How can an antibody grip a helix on which greasy and charged side chains sit side by side? This site on a Pseudomonas phage tail protein mixes valine, isoleucine and alanine with acids and arginines. Burying the nonpolar groups is favorable, but covering a charge is costly unless it gains a partner.

The target sequence is: MSEHVFSPGELAFYLVELKDQYESAASWPVDGVAITAERYAQVRAEESQGRVLCADSNGQPITVERPPLSIEQLSVIERAWRDEQLAATDSLVARHRDEQEIGQTTLSAEQYLALQVYRRALRSWPQAEVFPEVVARPAAPPWLAEQIQ

The starting binder, an antibody Fv, is: VH: EVQLQESGPSLVKPSQTLSLTCSVTGDSITRGFWSWIRKFPGNKLEYMGYISSLGSTYYHPSLKSRISITRDTSKNQHYLQLSSVTTEDTATYYCANDLKGYWGEGTLVTVSA VL: DIVLTQSPATLSVTPGDSVSLSCRASQSVDYYLHWYQQKSHESPRLLIKYYFLLQSGIPSRFSGSGSGTDFTLSINSVETEDFGMYFCQQYFGGSITFGGGTKLEIK

Folding the sequences together gives this model.
Amino acid sequence: MSEHVFSPGELAFYLVELKDQYESAASWPVDGVAITAERYAQVRAEESQGRVLCADSNGQPITVERPPLSIEQLSVIERAWRDEQLAATDSLVARHRDEQEIGQTTLSAEQYLALQVYRRALRSWPQAEVFPEVVARPAAPPWLAEQIQ
Amino acid sequence: EVQLQESGPSLVKPSQTLSLTCSVTGDSITRGFWSWIRKFPGNKLEYMGYISSLGSTYYHPSLKSRISITRDTSKNQHYLQLSSVTTEDTATYYCANDLKGYWGEGTLVTVSA
Amino acid sequence: DIVLTQSPATLSVTPGDSVSLSCRASQSVDYYLHWYQQKSHESPRLLIKYYFLLQSGIPSRFSGSGSGTDFTLSINSVETEDFGMYFCQQYFGGSITFGGGTKLEIK
């Protein structure tokens, strides 16, 4: 006998040993289906791999692939990534500007130009035609990439 | 596998400086943001600050006059120093890269005369 | 500072109940609102980034919604492993802050 009952309506597992507690709280599922220990373990393993819990036509637990994020959700992720890259390089810009006042800079003029080109591409990333495709992200200068990634 | 471990004294007297070390294995502290977060009695969390991949710091404004976060990239460690502690600084201190989901186990520091 | 107000402070439920936990920001945090779970004697566990994005390994019964100033963490059919503290966190303002927490406990 399985330790769990599955509710296809709630998409949730309930411990058989706690049935009295569930019933006293009026939360024992009316649509509960007995499941095997093997089925429970398989579904939990699949969930841990990113699959989404679902029910089949017999009320048994299965998993399906997670649906893709919407364009709006992907846009949020890509704007957040862009903001993180800008934040990660703000100190380099501030340092370079301070160092220019004393005529001795850690970044070369070429490196600083590459940084500014990268940061400009980041600021305009949400307006790019290919936005929000991850593979089309602005590329960091090679000397910066390990420290940002 | 990334692991973070806090180390330092569990008891500090008022007016002293609290010093903690975070040792990181499985990732380099030259990548990302490495932070200190504390939990007070009563289950309240406070974000204390971070050190970035390039060594720049952010400190919570309420702590700015007495907090310092530093690092040693050759040891892959970052450090918290909190000066002029009082009993109100008694808390469990965590080091973290919190938005990547990496947390130390936490260390309880009690400030008591 | 942006203040995050979580309500209720304590929520007493039985396993199987569905719950919603509220986090209200004193000013807009855009999408920079994250949710953490912390069980007794454990480190915080990141559940959701950017108010909606469920993290790897987090069960599908957890979900997040909201925008701007009002955010909700929902747990569909609470399981015994879900009891503990829940915190929201923001990264938008000039400081990084946590809400005061909601304790989810067994009735």

HC and LC mark the binder's heavy and light chains, and residues are numbered sequentially along each chain. All structures and outcomes here come from computation, and none has been measured. The starting design serves as the first running best.

Q: Does LC Phe52Asn reduce predicted binding to the target?

A: Yes, it reduces it greatly. LC Phe52, in CDR-L2, lies against target Gln73, Val76 and Ile77. With asparagine the complex cannot be modelled reliably, so the new contacts are unknown. A small polar amide is probably a poor cover for this largely nonpolar patch.

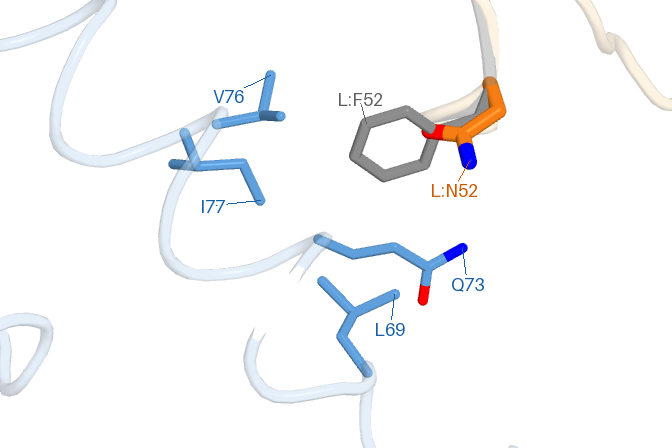
LC Phe52Asn, laid onto the earlier pose, near target Gln73, Val76 and Ile77, with the old side chain gray, the new one orange and the target blue. Dashes in these pictures mark polar contacts in a single prediction; some don't hold up in repeat predictions, and the text doesn't count them.

Q: Does LC Leu53Met make the binder bind better in the model?

A: No, it is predicted to bind far worse. LC Leu53, next along the loop, rests on target Ile77, and the methionine variant yields no trustworthy pose. Both side chains are hydrophobic, which suggests that greasiness alone is not enough here.

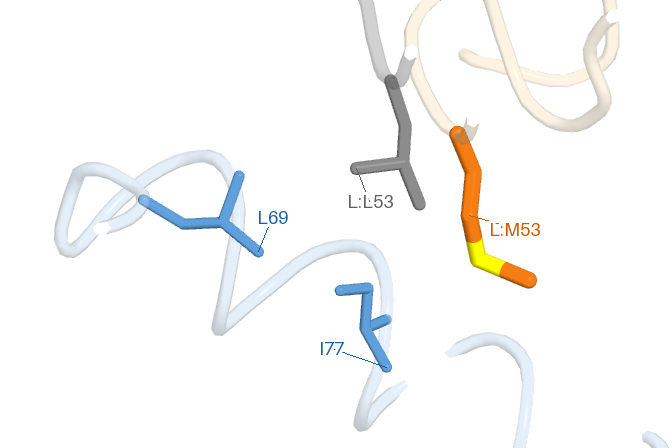
LC Leu53Met beside target Leu69 and Ile77.

Q: Is the variant with LC Tyr32Lys and LC Tyr50Phe predicted to bind more strongly?

A: Yes, it appears to, and it becomes the running best. In CDR-L1, LC Tyr32 hydrogen-bonds to target Asp83, whereas the lysine only grazes that acid but brings a complementary charge. In CDR-L2, LC Phe50 gives up the tyrosine's hydrogen bond to target Glu84, keeps its packing on Ala80 and adds Val76. Either mutation could account for the gain.

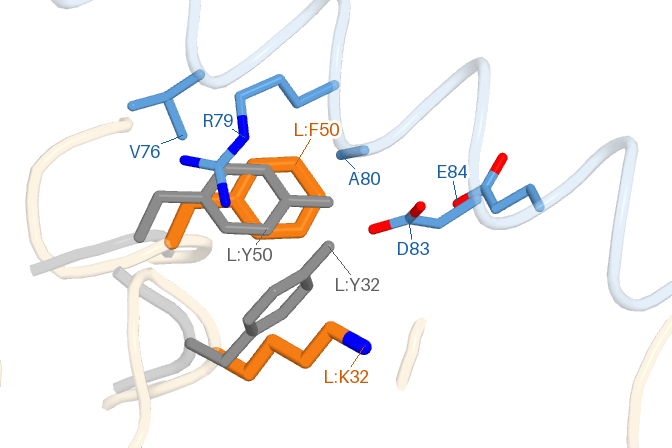
LC Tyr32Lys and LC Tyr50Phe with target Val76, Ala80, Asp83 and Glu84.

Q: True or false: HC Ser53Arg with LC Lys32Leu strengthens predicted binding.

A: False; it gets much weaker. In CDR-H2, HC Ser53 brushes target Ile148, while the arginine packs against Ala88. LC Leu32 loses the lysine's light contact with target Asp83 and finds no other. Removing a positive charge near an acid may hurt, but so may the bulky arginine.

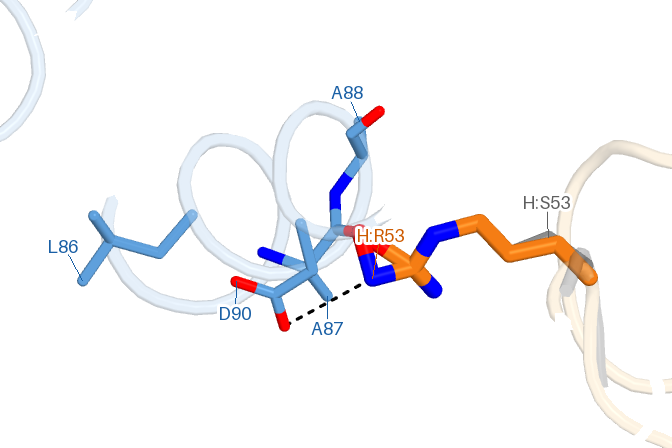
HC Ser53Arg near target Ala87 and Ala88, with the old binder laid onto the new pose.

Q: Does LC Leu53Ile leave predicted binding intact?

A: No, it impairs it severely. The isoleucine hardly reaches target Ile77, and the binder shifts. LC Pro15 loses its packing on target Leu18 and its backbone hydrogen bond to Tyr22, and LC Asp30 loses its salt bridge to target Arg79. Moving a branch closer to the backbone seems enough to unsettle distant contacts.

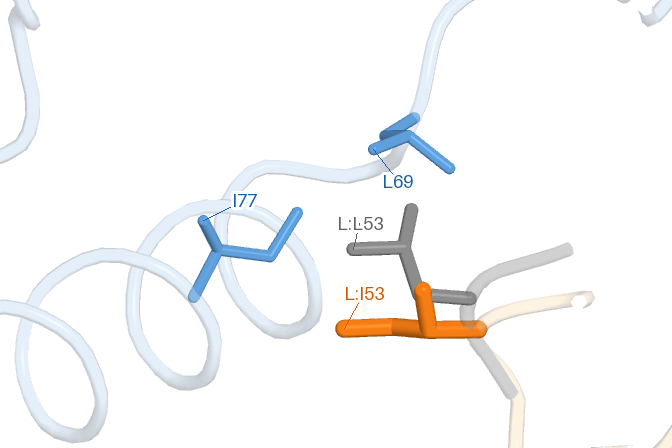
LC Leu53Ile beside target Leu69 and Ile77.

Q: Do LC Phe50Ile and LC Phe52Gln together reduce computed binding?

A: Yes, sharply. Between them, the two rings cover target Gln73, Val76, Ile77 and Ala80, and without them no dependable pose emerges. Losing so much flat nonpolar surface is a plausible cause, though the blame cannot be divided.

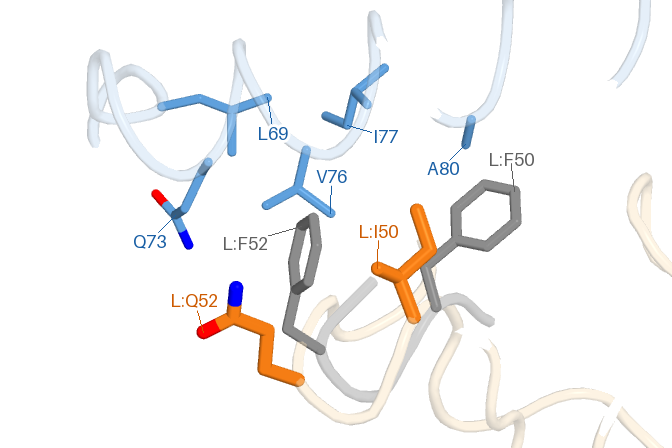
LC Phe50Ile and LC Phe52Gln with target Gln73, Val76, Ile77 and Ala80.

Q: Do HC Leu99Asn and LC Phe50Tyr make the modelled binder bind better?

A: Yes, predicted binding goes up, and this is the new running best. The restored LC Tyr50 keeps the packing on target Val76 and Ala80, adds Ile77 and regains the hydrogen bond to Glu84. In CDR-H3, HC Leu99 has no lasting target contact, while the asparagine just reaches target Glu84. Both mutations put polar groups near that acid, and either may help.

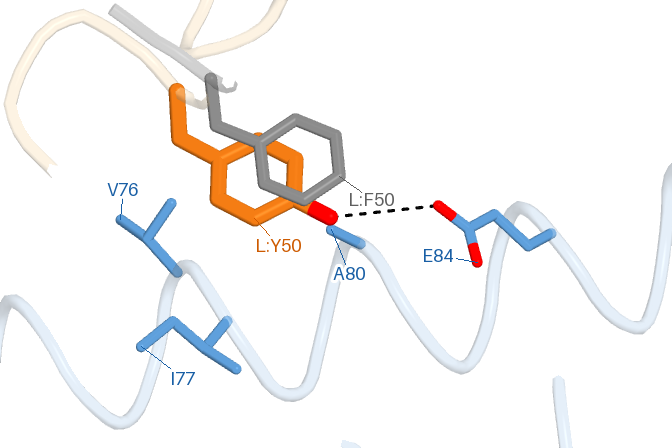
LC Phe50Tyr with target Val76, Ile77, Ala80 and Glu84.

Q: Is the variant with LC Lys32His and LC Leu53Ile predicted to bind more strongly?

A: No, it appears to bind far more weakly. In the running best, LC Lys32 now forms a salt bridge with target Asp83; histidine, shorter and mostly neutral, makes no stable contact. LC Ile53 still packs on target Ile77, but the pose moves, separating LC Asp30 from target Arg79 and LC Ser60 from target Glu47. Since the isoleucine is damaging alone, the histidine's share is uncertain.

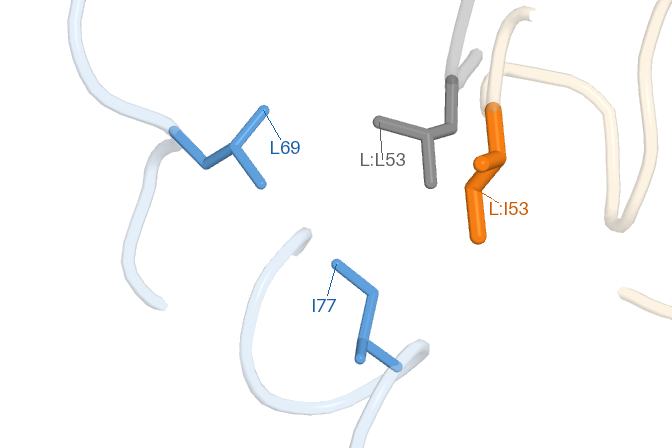
LC Leu53Ile, as modelled in this double mutant, beside target Leu69 and Ile77.

Q: True or false: HC Ser56Phe with LC Leu53Ile strengthens computed binding.

A: False; it becomes much weaker. HC Ser56, in CDR-H2, skims target Ala87, Ala88 and Ser91, whereas the phenylalanine settles on Ala94. LC Ile53 keeps contact with target Ile77, but the backbone hydrogen bond between LC Gly57 and target Ser48 disappears. The isoleucine is again a suspect, and the new ring does not rescue it.

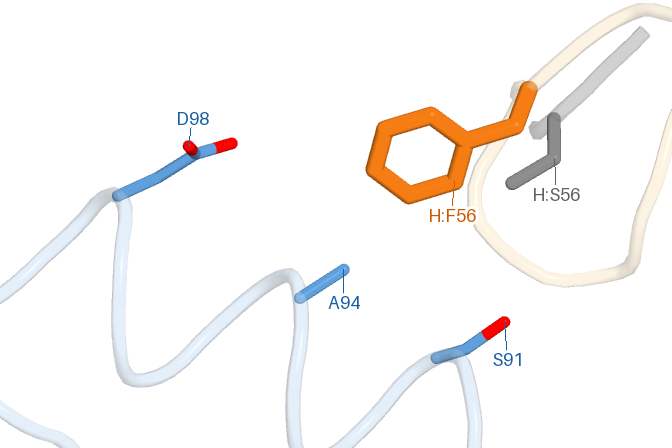
HC Ser56Phe near target Ser91 and Ala94, with the old binder laid onto the new pose.

Q: Does HC Thr57Ile leave modelled binding intact?

A: Yes, essentially untouched. Neither side chain at this CDR-H2 position engages the target consistently, so the extra hydrophobic surface presumably has nothing to cover. The running best keeps its threonine.

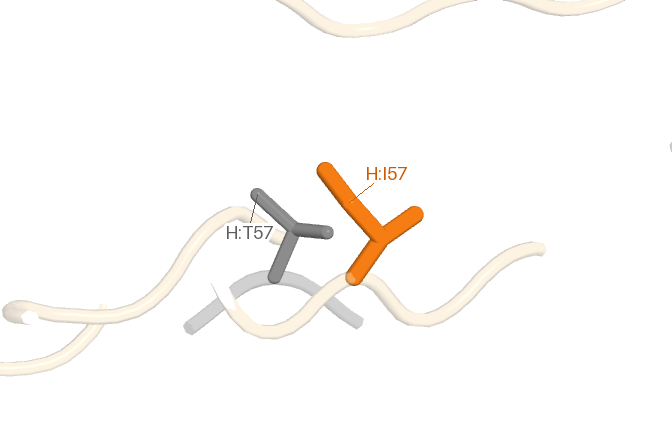
HC Thr57Ile, with no target residue close enough to draw.

Q: Do LC Tyr31Asp and LC Phe52Gln reduce predicted binding?

A: Yes, drastically. LC Tyr31, in CDR-L1, packs against target Val76, Arg79 and Ala80 and hydrogen-bonds to Asp83, while LC Phe52 covers the adjoining patch. The variant cannot be placed with confidence. It probably suffers from losing both rings, and perhaps from bringing an acid toward target Asp83.

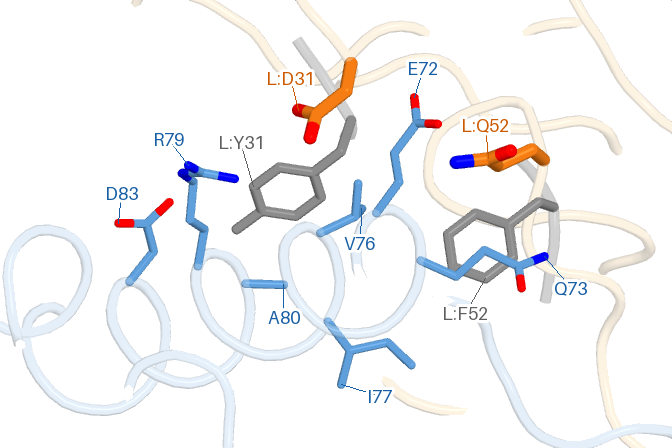
LC Tyr31Asp and LC Phe52Gln with target Gln73, Val76, Ile77, Arg79, Ala80 and Asp83.

Q: Do LC Tyr31Glu and LC Phe52Leu improve binding in the model?

A: No, predicted binding is far worse. LC Glu31 retains only the packing on target Val76 and puts its negative charge close to Asp83. LC Leu52 touches target Gln73 but no longer Val76 or Ile77. The LC Asp30 salt bridge and LC Gly57 backbone bond also vanish. Repulsion and thinner packing may both contribute.

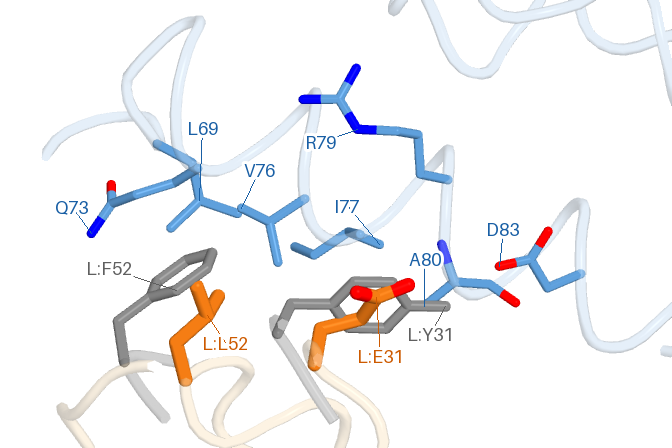
LC Tyr31Glu and LC Phe52Leu with target Gln73, Val76, Ile77, Arg79 and Asp83.

Q: Is the LC Phe52Thr variant predicted to bind more strongly?

A: No, it appears to bind more weakly. The ring's packing gives way to a backbone hydrogen bond with target Gln73. LC Tyr51 gains a hydrogen bond to target Glu72 and LC Leu53 packs on Gln73, while LC Gly57 and LC Ser60 lose their bonds to target Ser48 and Glu47. The new contacts apparently cannot make up for the losses.

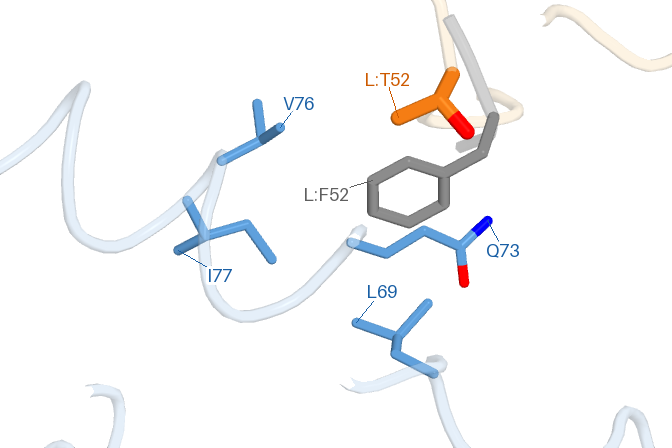
LC Phe52Thr with target Gln73, Val76 and Ile77.

Q: True or false: HC Asp98Leu strengthens predicted binding.

A: True, it improves, and the variant becomes the running best. Neither residue at this CDR-H3 position holds a contact with the target, and the LC Gly57 bond to target Ser48 and an LC Ser60 bond to Glu47 are lost. The contacts therefore do not explain the gain. Removing a negative charge might suit an acidic helix, but that is conjecture.

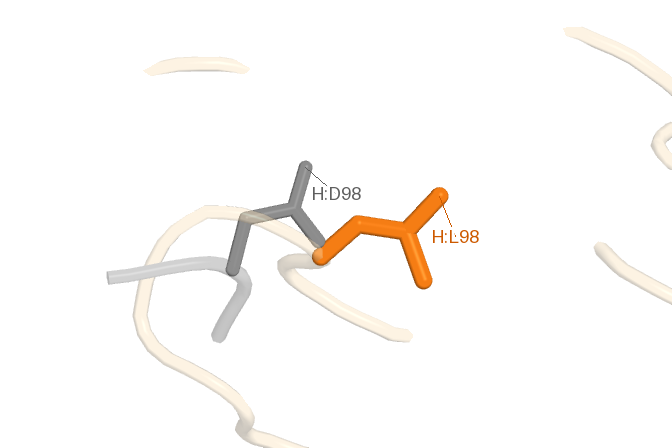
HC Asp98Leu, with no target residue near enough to show.

Q: Do LC Asp30Trp and LC Phe52Leu leave computed binding intact?

A: No, they impair it badly. In CDR-L1, tryptophan trades the salt bridge with target Arg79 for glancing contacts with Arg79, Arg82 and Asp83. LC Leu52 leaves target Val76 and Ile77 for Glu72 and Gln73. The binder shifts, gaining some contacts, such as LC Tyr51 with target Glu72, but pulling HC Leu54 off target Leu92 and LC Pro15 off target Leu15 and Leu18. Either mutation could drive the loss.

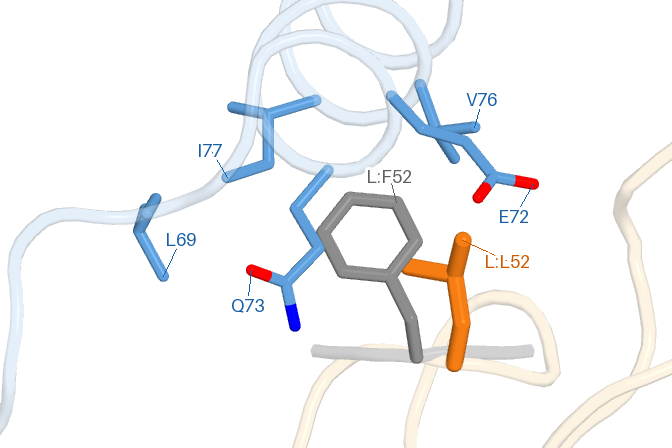
LC Phe52Leu with target Glu72, Gln73, Val76 and Ile77.

The overall best design carries HC Asp98Leu, HC Leu99Asn and LC Tyr32Lys. It has a confidently modelled interface and is predicted to bind far better than the start.

Its sequence is: VH: EVQLQESGPSLVKPSQTLSLTCSVTGDSITRGFWSWIRKFPGNKLEYMGYISSLGSTYYHPSLKSRISITRDTSKNQHYLQLSSVTTEDTATYYCANLNKGYWGEGTLVTVSA VL: DIVLTQSPATLSVTPGDSVSLSCRASQSVDYKLHWYQQKSHESPRLLIKYYFLLQSGIPSRFSGSGSGTDFTLSINSVETEDFGMYFCQQYFGGSITFGGGTKLEIK

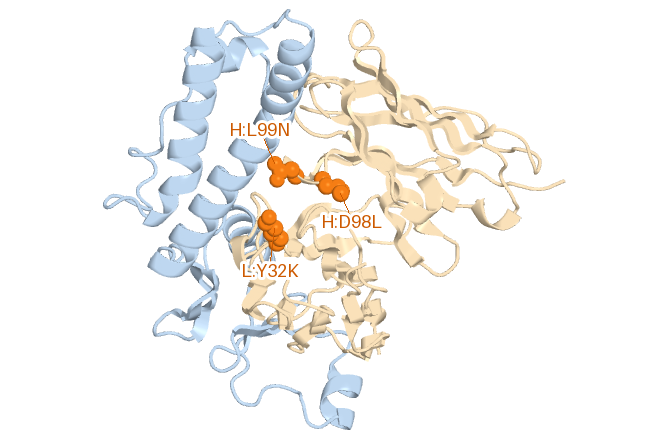
The whole final complex, with the target pale blue, the binder pale orange and side chains that differ from the start as orange spheres.

So what does this target want? The predictions favor an aromatic cover over target Gln73, Val76, Ile77 and Ala80: phenylalanine at LC 52, backed by leucine at LC 53 and tyrosines at LC 31 and 50, whose hydroxyls reach target Asp83 and Glu84. The best design also pairs LC Asp30 with target Arg79 and keeps LC Lys32, although that lysine's salt bridge to target Asp83 appears in only some models.

Further contacts, never mutated here, come from HC Leu54 on target Ser91 and Leu92, HC Arg31 on target Ile148, and the LC framework, including LC Pro15 on target Leu15 and Leu18 and LC Glu81 with target Arg44. In CDR-H3, the predictions favor leucine over aspartate at HC 98, for unclear reasons.

They disfavor smaller or polar residues at LC 52 and even conservative swaps at LC 53. Acids at LC 31 and removal of the charges at LC 30 or 32 also look best avoided, though these appear only alongside other mutations.